Side-chain swaps in a minibinder against a Polyporales RNase H type-1 domain-containing protein

The surface covered by the binder centres on a helix of the target, where tyrosine, leucine and alanine side chains lie among charged ones, and extends onto nearby strand and loop residues. The target is an RNase H type-1 domain-containing protein from Polyporales, and the sequence here may be just one domain of it. The binder is a helical minibinder of 76 residues.

Target sequence: MLLSHLPNELPLAQPIPLNLGWWGDASTSFGIGIVVGPFWAAWSWAPGFVIGPKKDFDIGWAEAVAVELGLRLLLHQDMLRGSPQSSPKLLVRSDNAGVVTVVNKGRSRLRNTNAVLREIYLLLADHRICLTAEHIPSRLNVTDALSRGDVAGFLAGFPSATTQIRFSLPPHLASKLVSM

Starting binder: NDDESALQRMARAFLEVLREYMAETGKEEGLSDEELLELAIKFFKEYFGMPEDEEFTPDRRRRLLRAFRRFVEDDQ

Predicted complex (target, then binder):
Amino acid sequence: MLLSHLPNELPLAQPIPLNLGWWGDASTSFGIGIVVGPFWAAWSWAPGFVIGPKKDFDIGWAEAVAVELGLRLLLHQDMLRGSPQSSPKLLVRSDNAGVVTVVNKGRSRLRNTNAVLREIYLLLADHRICLTAEHIPSRLNVTDALSRGDVAGFLAGFPSATTQIRFSLPPHLASKLVSM
Amino acid sequence: NDDESALQRMARAFLEVLREYMAETGKEEGLSDEELLELAIKFFKEYFGMPEDEEFTPDRRRRLLRAFRRFVEDDQ
Repeated sequence: MLLSHLPNELPLAQPIPLNLGWWGDASTSFGIGIVVGPFWAAWSWAPGFVIGPKKDFDIGWAEAVAVELGLRLLLHQDMLRGSPQSSPKLLVRSDNAGVVTVVNKGRSRLRNTNAVLREIYLLLADHRICLTAEHIPSRLNVTDALSRGDVAGFLAGFPSATTQIRFSLPPHLASKLVSM
Repeated sequence: NDDESALQRMARAFLEVLREYMAETGKEEGLSDEELLELAIKFFKEYFGMPEDEEFTPDRRRRLLRAFRRFVEDDQ
């Protein structure tokens, strides 16, 4: 169906992703921060939950979780209502090249990251969303301060984020994160 | 990376599996919801490298069925 109504040759023009203003970041020491348009959310790691290099849950996993949480936030806020496309293409920005790669491929060699991608892709399929991740330098990731728990710094640096959102986490995340 | 999303790639891979299954079983008019769900679960586990004996909660089953039914409907 994707190509069923096109001319005999494929069009040269490619779909442009809908830019909702979506960033995410994570830190091993504090937690996760996300922003989508005017909406933002943040979490700290639950007491006793440890992430880090060579652990079952590392920074790559955490940044993939940030992508899942951003997706859940935009769905919670019904931000795709009124989209002119029946299958919108969305853009998320990350400063982790590995996370960008695995999100765009749809799979990872790491078991725990792959479990996060499974959750992401079930949401994408259920809501007919096509997702693309874009790499950005760390200095341009507006959610860095938020991921470190520096809400004041985040808000000062990104005043467009006017509204904090809290929403229920699925069971696989609820034991690992505490809402700010 | 080109403009085809990973979701679109997964959908195409599933539809090939579905067409082969229908040909092998002679179900030319399509599958029941239960048959589609079981095929989708098997596909999803293989695609994401999940253990074959991993259980899906009723909620995940419902969401998976809904999503994969849409892949079929969109292909028609």

Every structure and every effect on binding described here comes from a computer prediction, with nothing measured. Each mutant is made from the incumbent, the best design so far, and compared with it. All swaps are in the binder.

1. Q: Binder E29 lies in a loop and has no lasting contact with the target. What does E to G at position 29 do? A: The swap is predicted to be neutral, and the starting design remains the incumbent. G29 also stays clear of the target. Elsewhere, binder D3 no longer rests against target Q14, at no apparent cost.

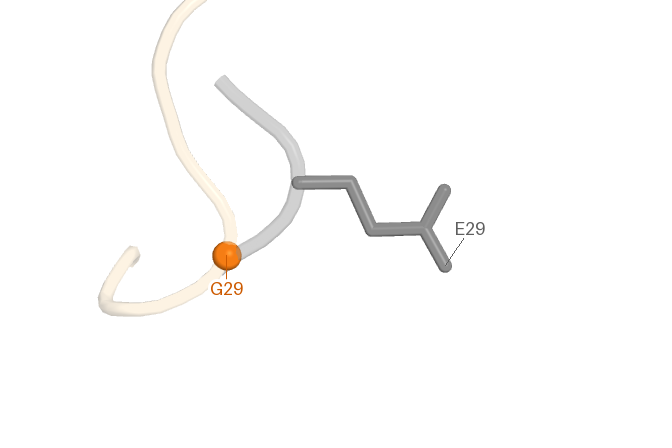
E to G at position 29, with no target residue near enough to draw; close-ups show the old side chain in gray, the new one in orange and target residues in blue. These views use one predicted model apiece and draw its polar contacts as dashes; the discussion ignores those that don't recur across predictions.

2. Q: In the binder's first helix, L7 lies against target Y121, L124 and A125. How does L to A at position 7 fare? A: It is predicted to impair binding and is dropped. The mutant cannot be placed reliably on the target, so its contacts are unknown. A methyl group is probably too small to cover this hydrophobic patch.

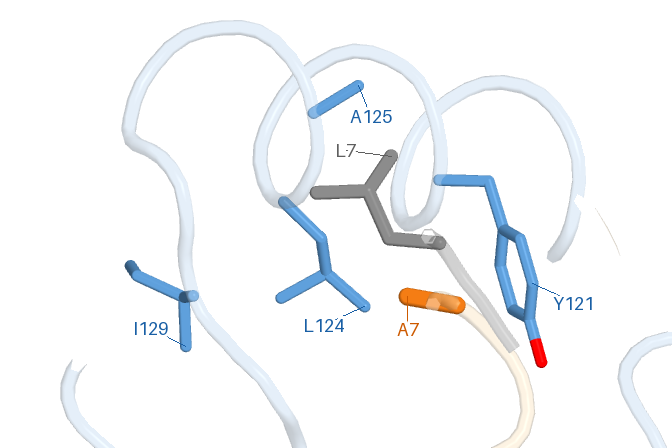
L to A at position 7, with target Y121, L124, A125 and I129.

3. Q: Binder R63, in the third helix, sits near another positive charge, target R72. What follows from R to A at position 63? A: The result is a predicted gain, and this mutant becomes the incumbent. A63 fits against target L122 and D126. The likely benefit is relief from charge repulsion, together with a close fit for the small side chain.

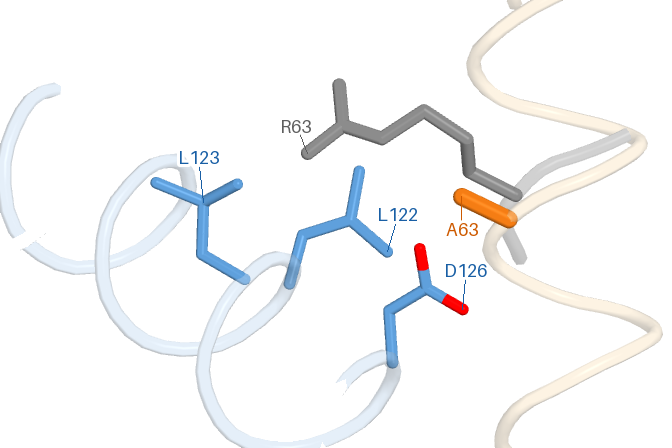
R to A at position 63, with target L122, L123 and D126.

4. Q: Binder A11, in the first helix, makes no persistent target contact. Does A to S at position 11 matter? A: Predicted binding is about the same, so the incumbent stays. The added hydroxyl finds no regular partner on the target.

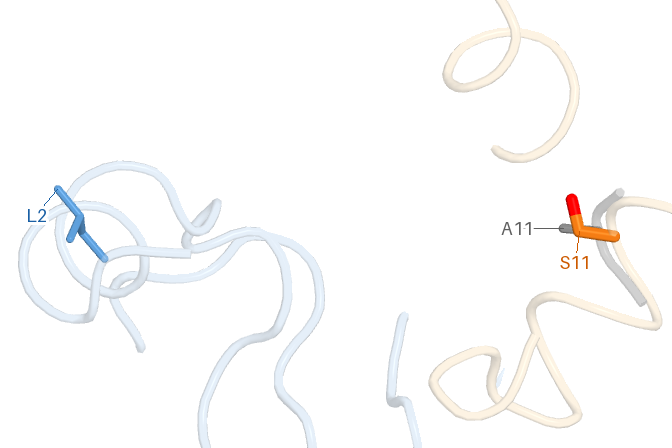
A to S at position 11, near target L2.

5. Q: Its neighbour in the binder, R12, also lacks a settled contact with the target. What about R to L at position 12? A: This swap is predicted to be deleterious and is not kept. L12 does not engage the target either, so the contacts leave the result unexplained.

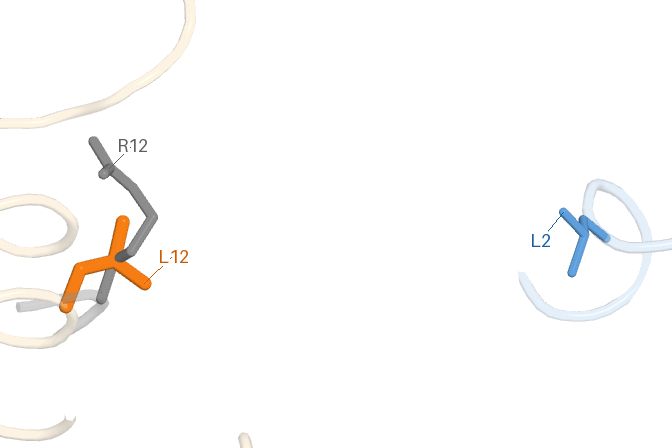
R to L at position 12, near target L2.

6. Q: Y47, in the binder's second helix, leans on target R107. What is the effect of Y to L at position 47? A: It brings a predicted loss, and tyrosine stays. The backbone of L47 hydrogen bonds to target R107, and binder F48 picks up target L117. These contacts apparently do not make up for losing an aromatic ring against the arginine.

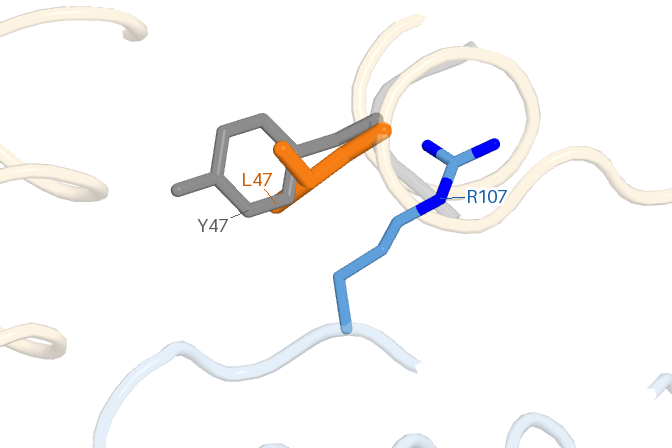
Y to L at position 47, with target R107.

7. Q: Binder R60, in the third helix, forms a salt bridge with target E119 and touches target L122. How does R to K at position 60 compare? A: Lysine is predicted to improve binding and is carried forward. It keeps both interactions, so the contacts offer no clear reason. Its slimmer charged end may simply fit this spot better.

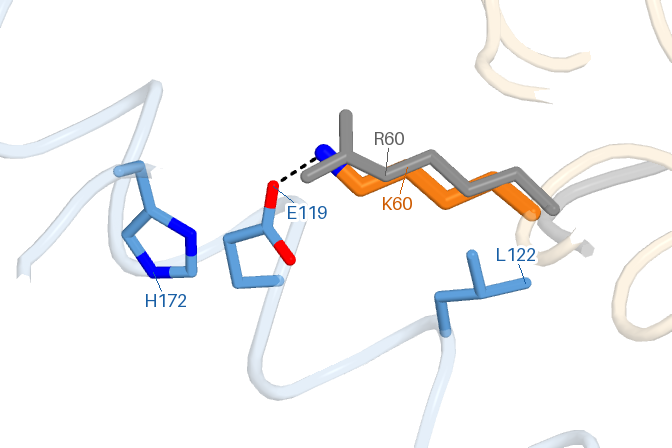
R to K at position 60, with target E119, L122 and H172.

8. Q: Binder S5, in the loop before the first helix, touches target C130. What happens with S to F at position 5? A: The swap is predicted to be beneficial and joins the incumbent. F5 spreads across the target strand residues K89, C130, L131 and T132. The broad ring probably buries surface that serine cannot reach.

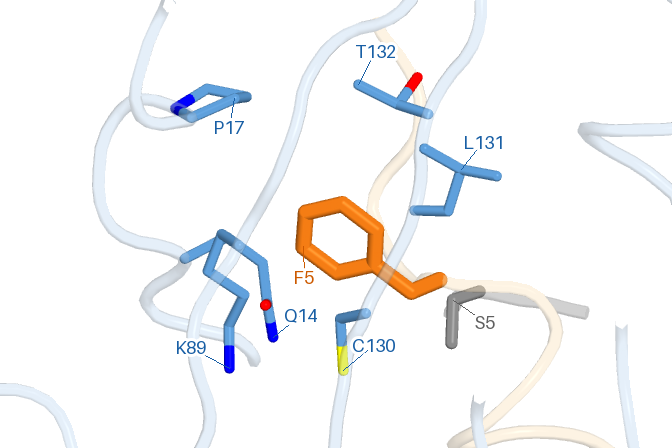
S to F at position 5, with target Q14, P17, K89, C130, L131 and T132.

9. Q: Binder F5 covers those strand residues, while F44 in the binder's second helix meets target R118 and L122. What comes of F to L at position 5 together with F to A at position 44? A: The pair gives a large predicted loss and is discarded. L5 reaches only target K89 and C130, and A44 has no stable target contact. Binder A63 also parts from target L122, and binder F71 from target A125. Reduced packing is the likely cause, though the share of each swap is unknown.

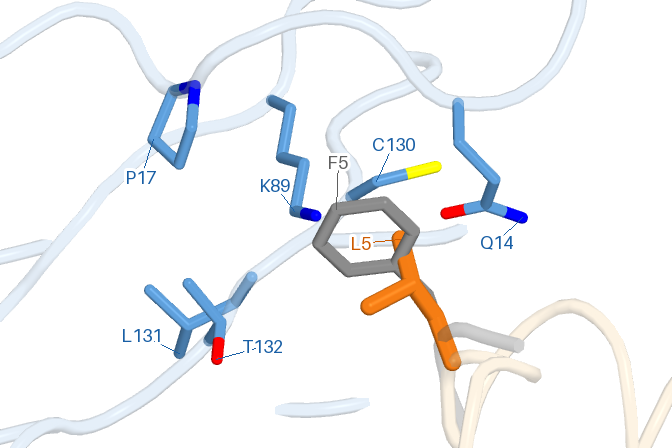
F to L at position 5, with target Q14, P17, K89, C130, L131 and T132.

10. Q: Binder F44 lies on target R118 and L122, while binder D75, in the third helix, has no regular target partner. How do F to W at position 44 and D to A at position 75 fare together? A: They are predicted to improve binding, and both are kept. W44 retains the old contacts and adds target Y121, while A75 stays off the interface. The larger ring is a plausible cause, but neither swap is tested alone.

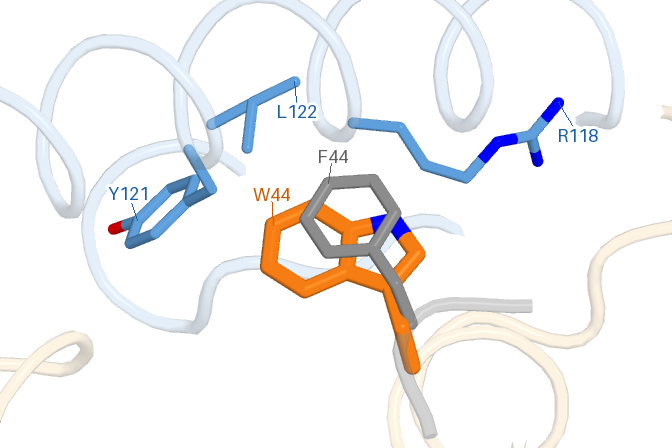
F to W at position 44, with target R118, Y121 and L122.

11. Q: Binder A75 has no lasting target contact. What does A to N at position 75 change? A: It is predicted to be neutral, so alanine remains. N75 finds no partner either, and binder Y47 slips off target R107. The position seems to tolerate either uncharged residue.

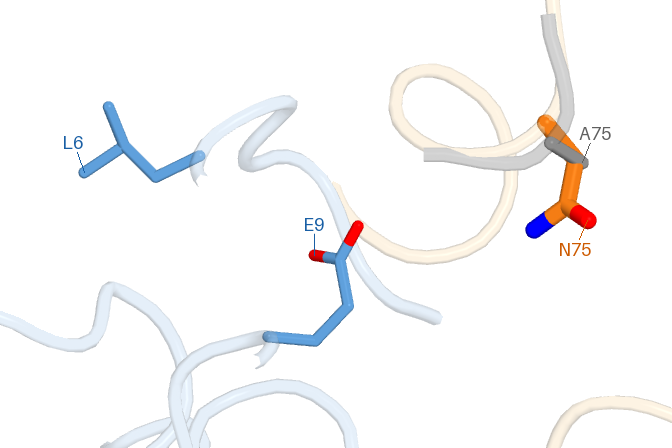
A to N at position 75, near target L6 and E9.

12. Q: L64, in the binder's third helix, rests on target L122. What follows from L to D at position 64? A: The swap is predicted to impair binding severely and is rejected. No reliable bound arrangement emerges. Pressing a carboxylate against leucine would strip it of water without supplying a polar partner, which probably explains the loss.

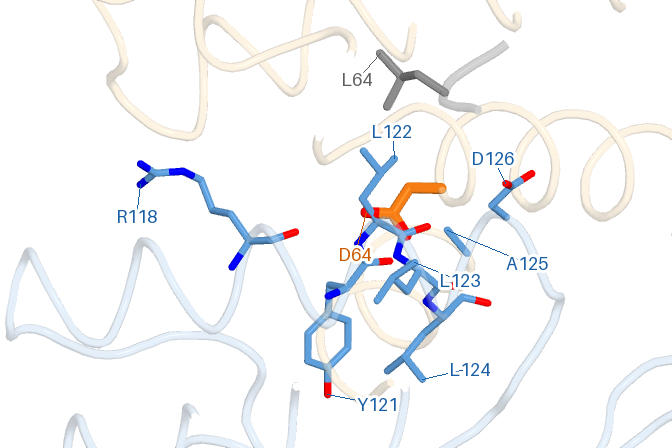
L to D at position 64, overlaid on the incumbent's pose, with target R118 and Y121 through D126.

13. Q: Binder F48, in the second helix, lies against target R118 and Y121, and its backbone hydrogen bonds to target N114; binder A75 is off the interface. What about F to D at position 48 with A to M at position 75? A: This mutant is predicted to be strongly deleterious, and the incumbent stands. The binder shifts, D48 trades the old contacts for a salt bridge with target R107, and binder Y47 leaves that arginine. M75 makes no consistent contact. Losing the ring at position 48 is the likelier cause, although the swaps are not separated.

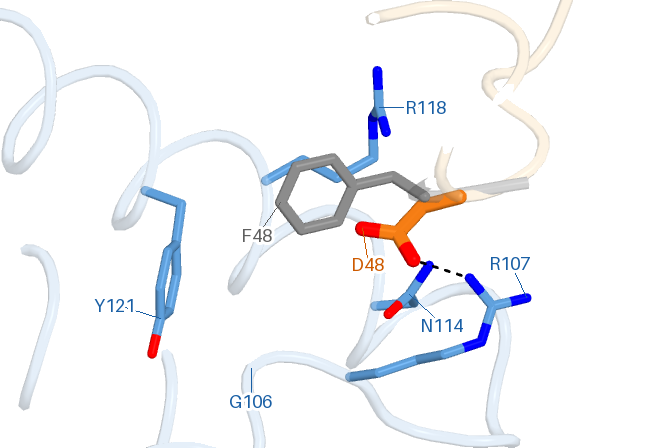
F to D at position 48, with target G106, R107, N114, R118 and Y121.

14. Q: Binder L7 touches target Y121, L124 and A125, while the binder's loop residue E29 is away from the target. What is the effect of L to Q at position 7 with E to G at position 29? A: There is a predicted gain, and both swaps enter the incumbent. Q7 lies against target Y121, L124 and C130, and hydrogen bonds to Y121 and the backbone of L131. G29 remains out of contact. Binder R9 loses its hydrogen bond to the backbone of target N104, and binder W44 and Y47 part from target R118 and R107, respectively. Since the glycine swap alone is predicted to be neutral in mutant 1, glutamine probably drives the gain. Unlike alanine, it is long enough to cover the patch, and unlike leucine, it offers side-chain hydrogen bonds.

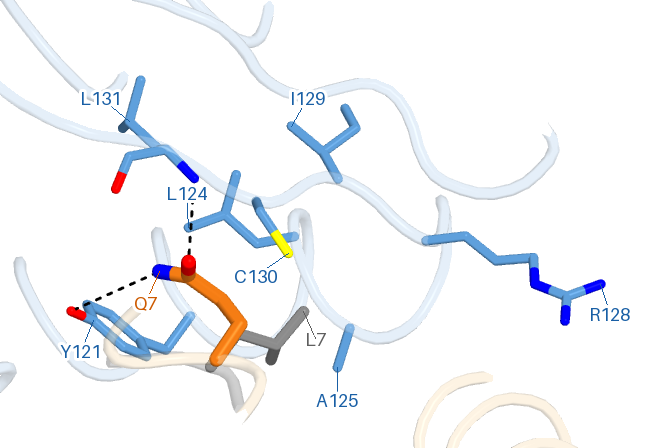
L to Q at position 7, with target Y121, L124, A125, C130 and L131.

15. Q: In the binder's third helix, K60 pairs with target E119 and touches target L122, while binder R66 pairs with target D126. How do K to R at position 60 and R to K at position 66 fare? A: Together they cause a large predicted loss, and neither is kept. Both salt bridges survive and binder R9 regains its bond to target N104, but R60 does not touch target L122. Mutant 7 also favors lysine at position 60, yet the swap at position 66 may contribute, and the contacts hardly explain so large a drop.

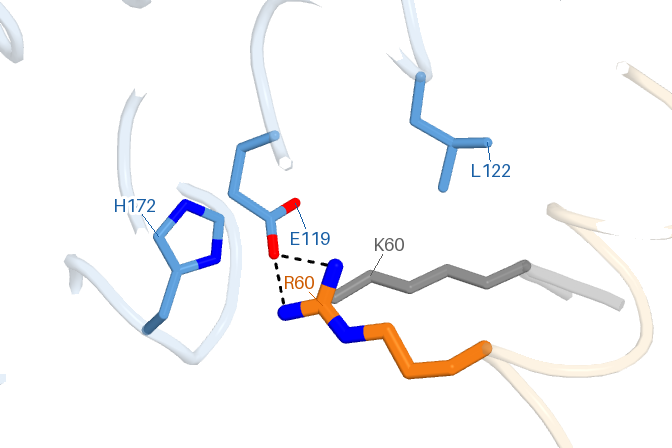
K to R at position 60, with target E119, L122 and H172.

The best design overall is mutant 14, with a confidently modelled interface and a large predicted gain over the start. Its new residues are F5, Q7, G29, W44, K60, A63 and A75.

Final binder: NDDEFAQQRMARAFLEVLREYMAETGKEGGLSDEELLELAIKFWKEYFGMPEDEEFTPDKRRALLRAFRRFVEDAQ

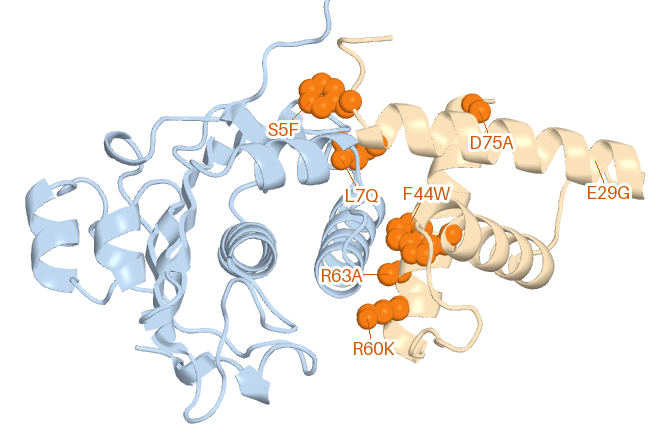
The whole final complex, with the target in pale blue, the binder in pale orange and the side chains that differ from the start as orange spheres.

The predictions favor a binder that covers target Y121 and L122 and their surroundings with nonpolar side chains: aromatic rings at binder positions 44 and 48, leucine at 64 and a small alanine at 63. Toward the target's strands, they favor a broad ring at binder position 5 and, at position 7, a glutamine that both packs and hydrogen bonds. Around this core, binder E54, K60, R66 and D74 form modelled salt bridges with target R118, E119, D126 and R128, respectively. Lysine is preferred to arginine at binder position 60, while positions 54 and 74 are untested.

The predictions disfavor alanine at binder position 7, aspartate at 64, arginine at 63 near target R72, and leucine at 12 or 47. On the evidence of paired swaps, they also disfavor shrinking the rings at positions 5 and 44 or replacing the ring at 48 with an acid, even one that gains a salt bridge.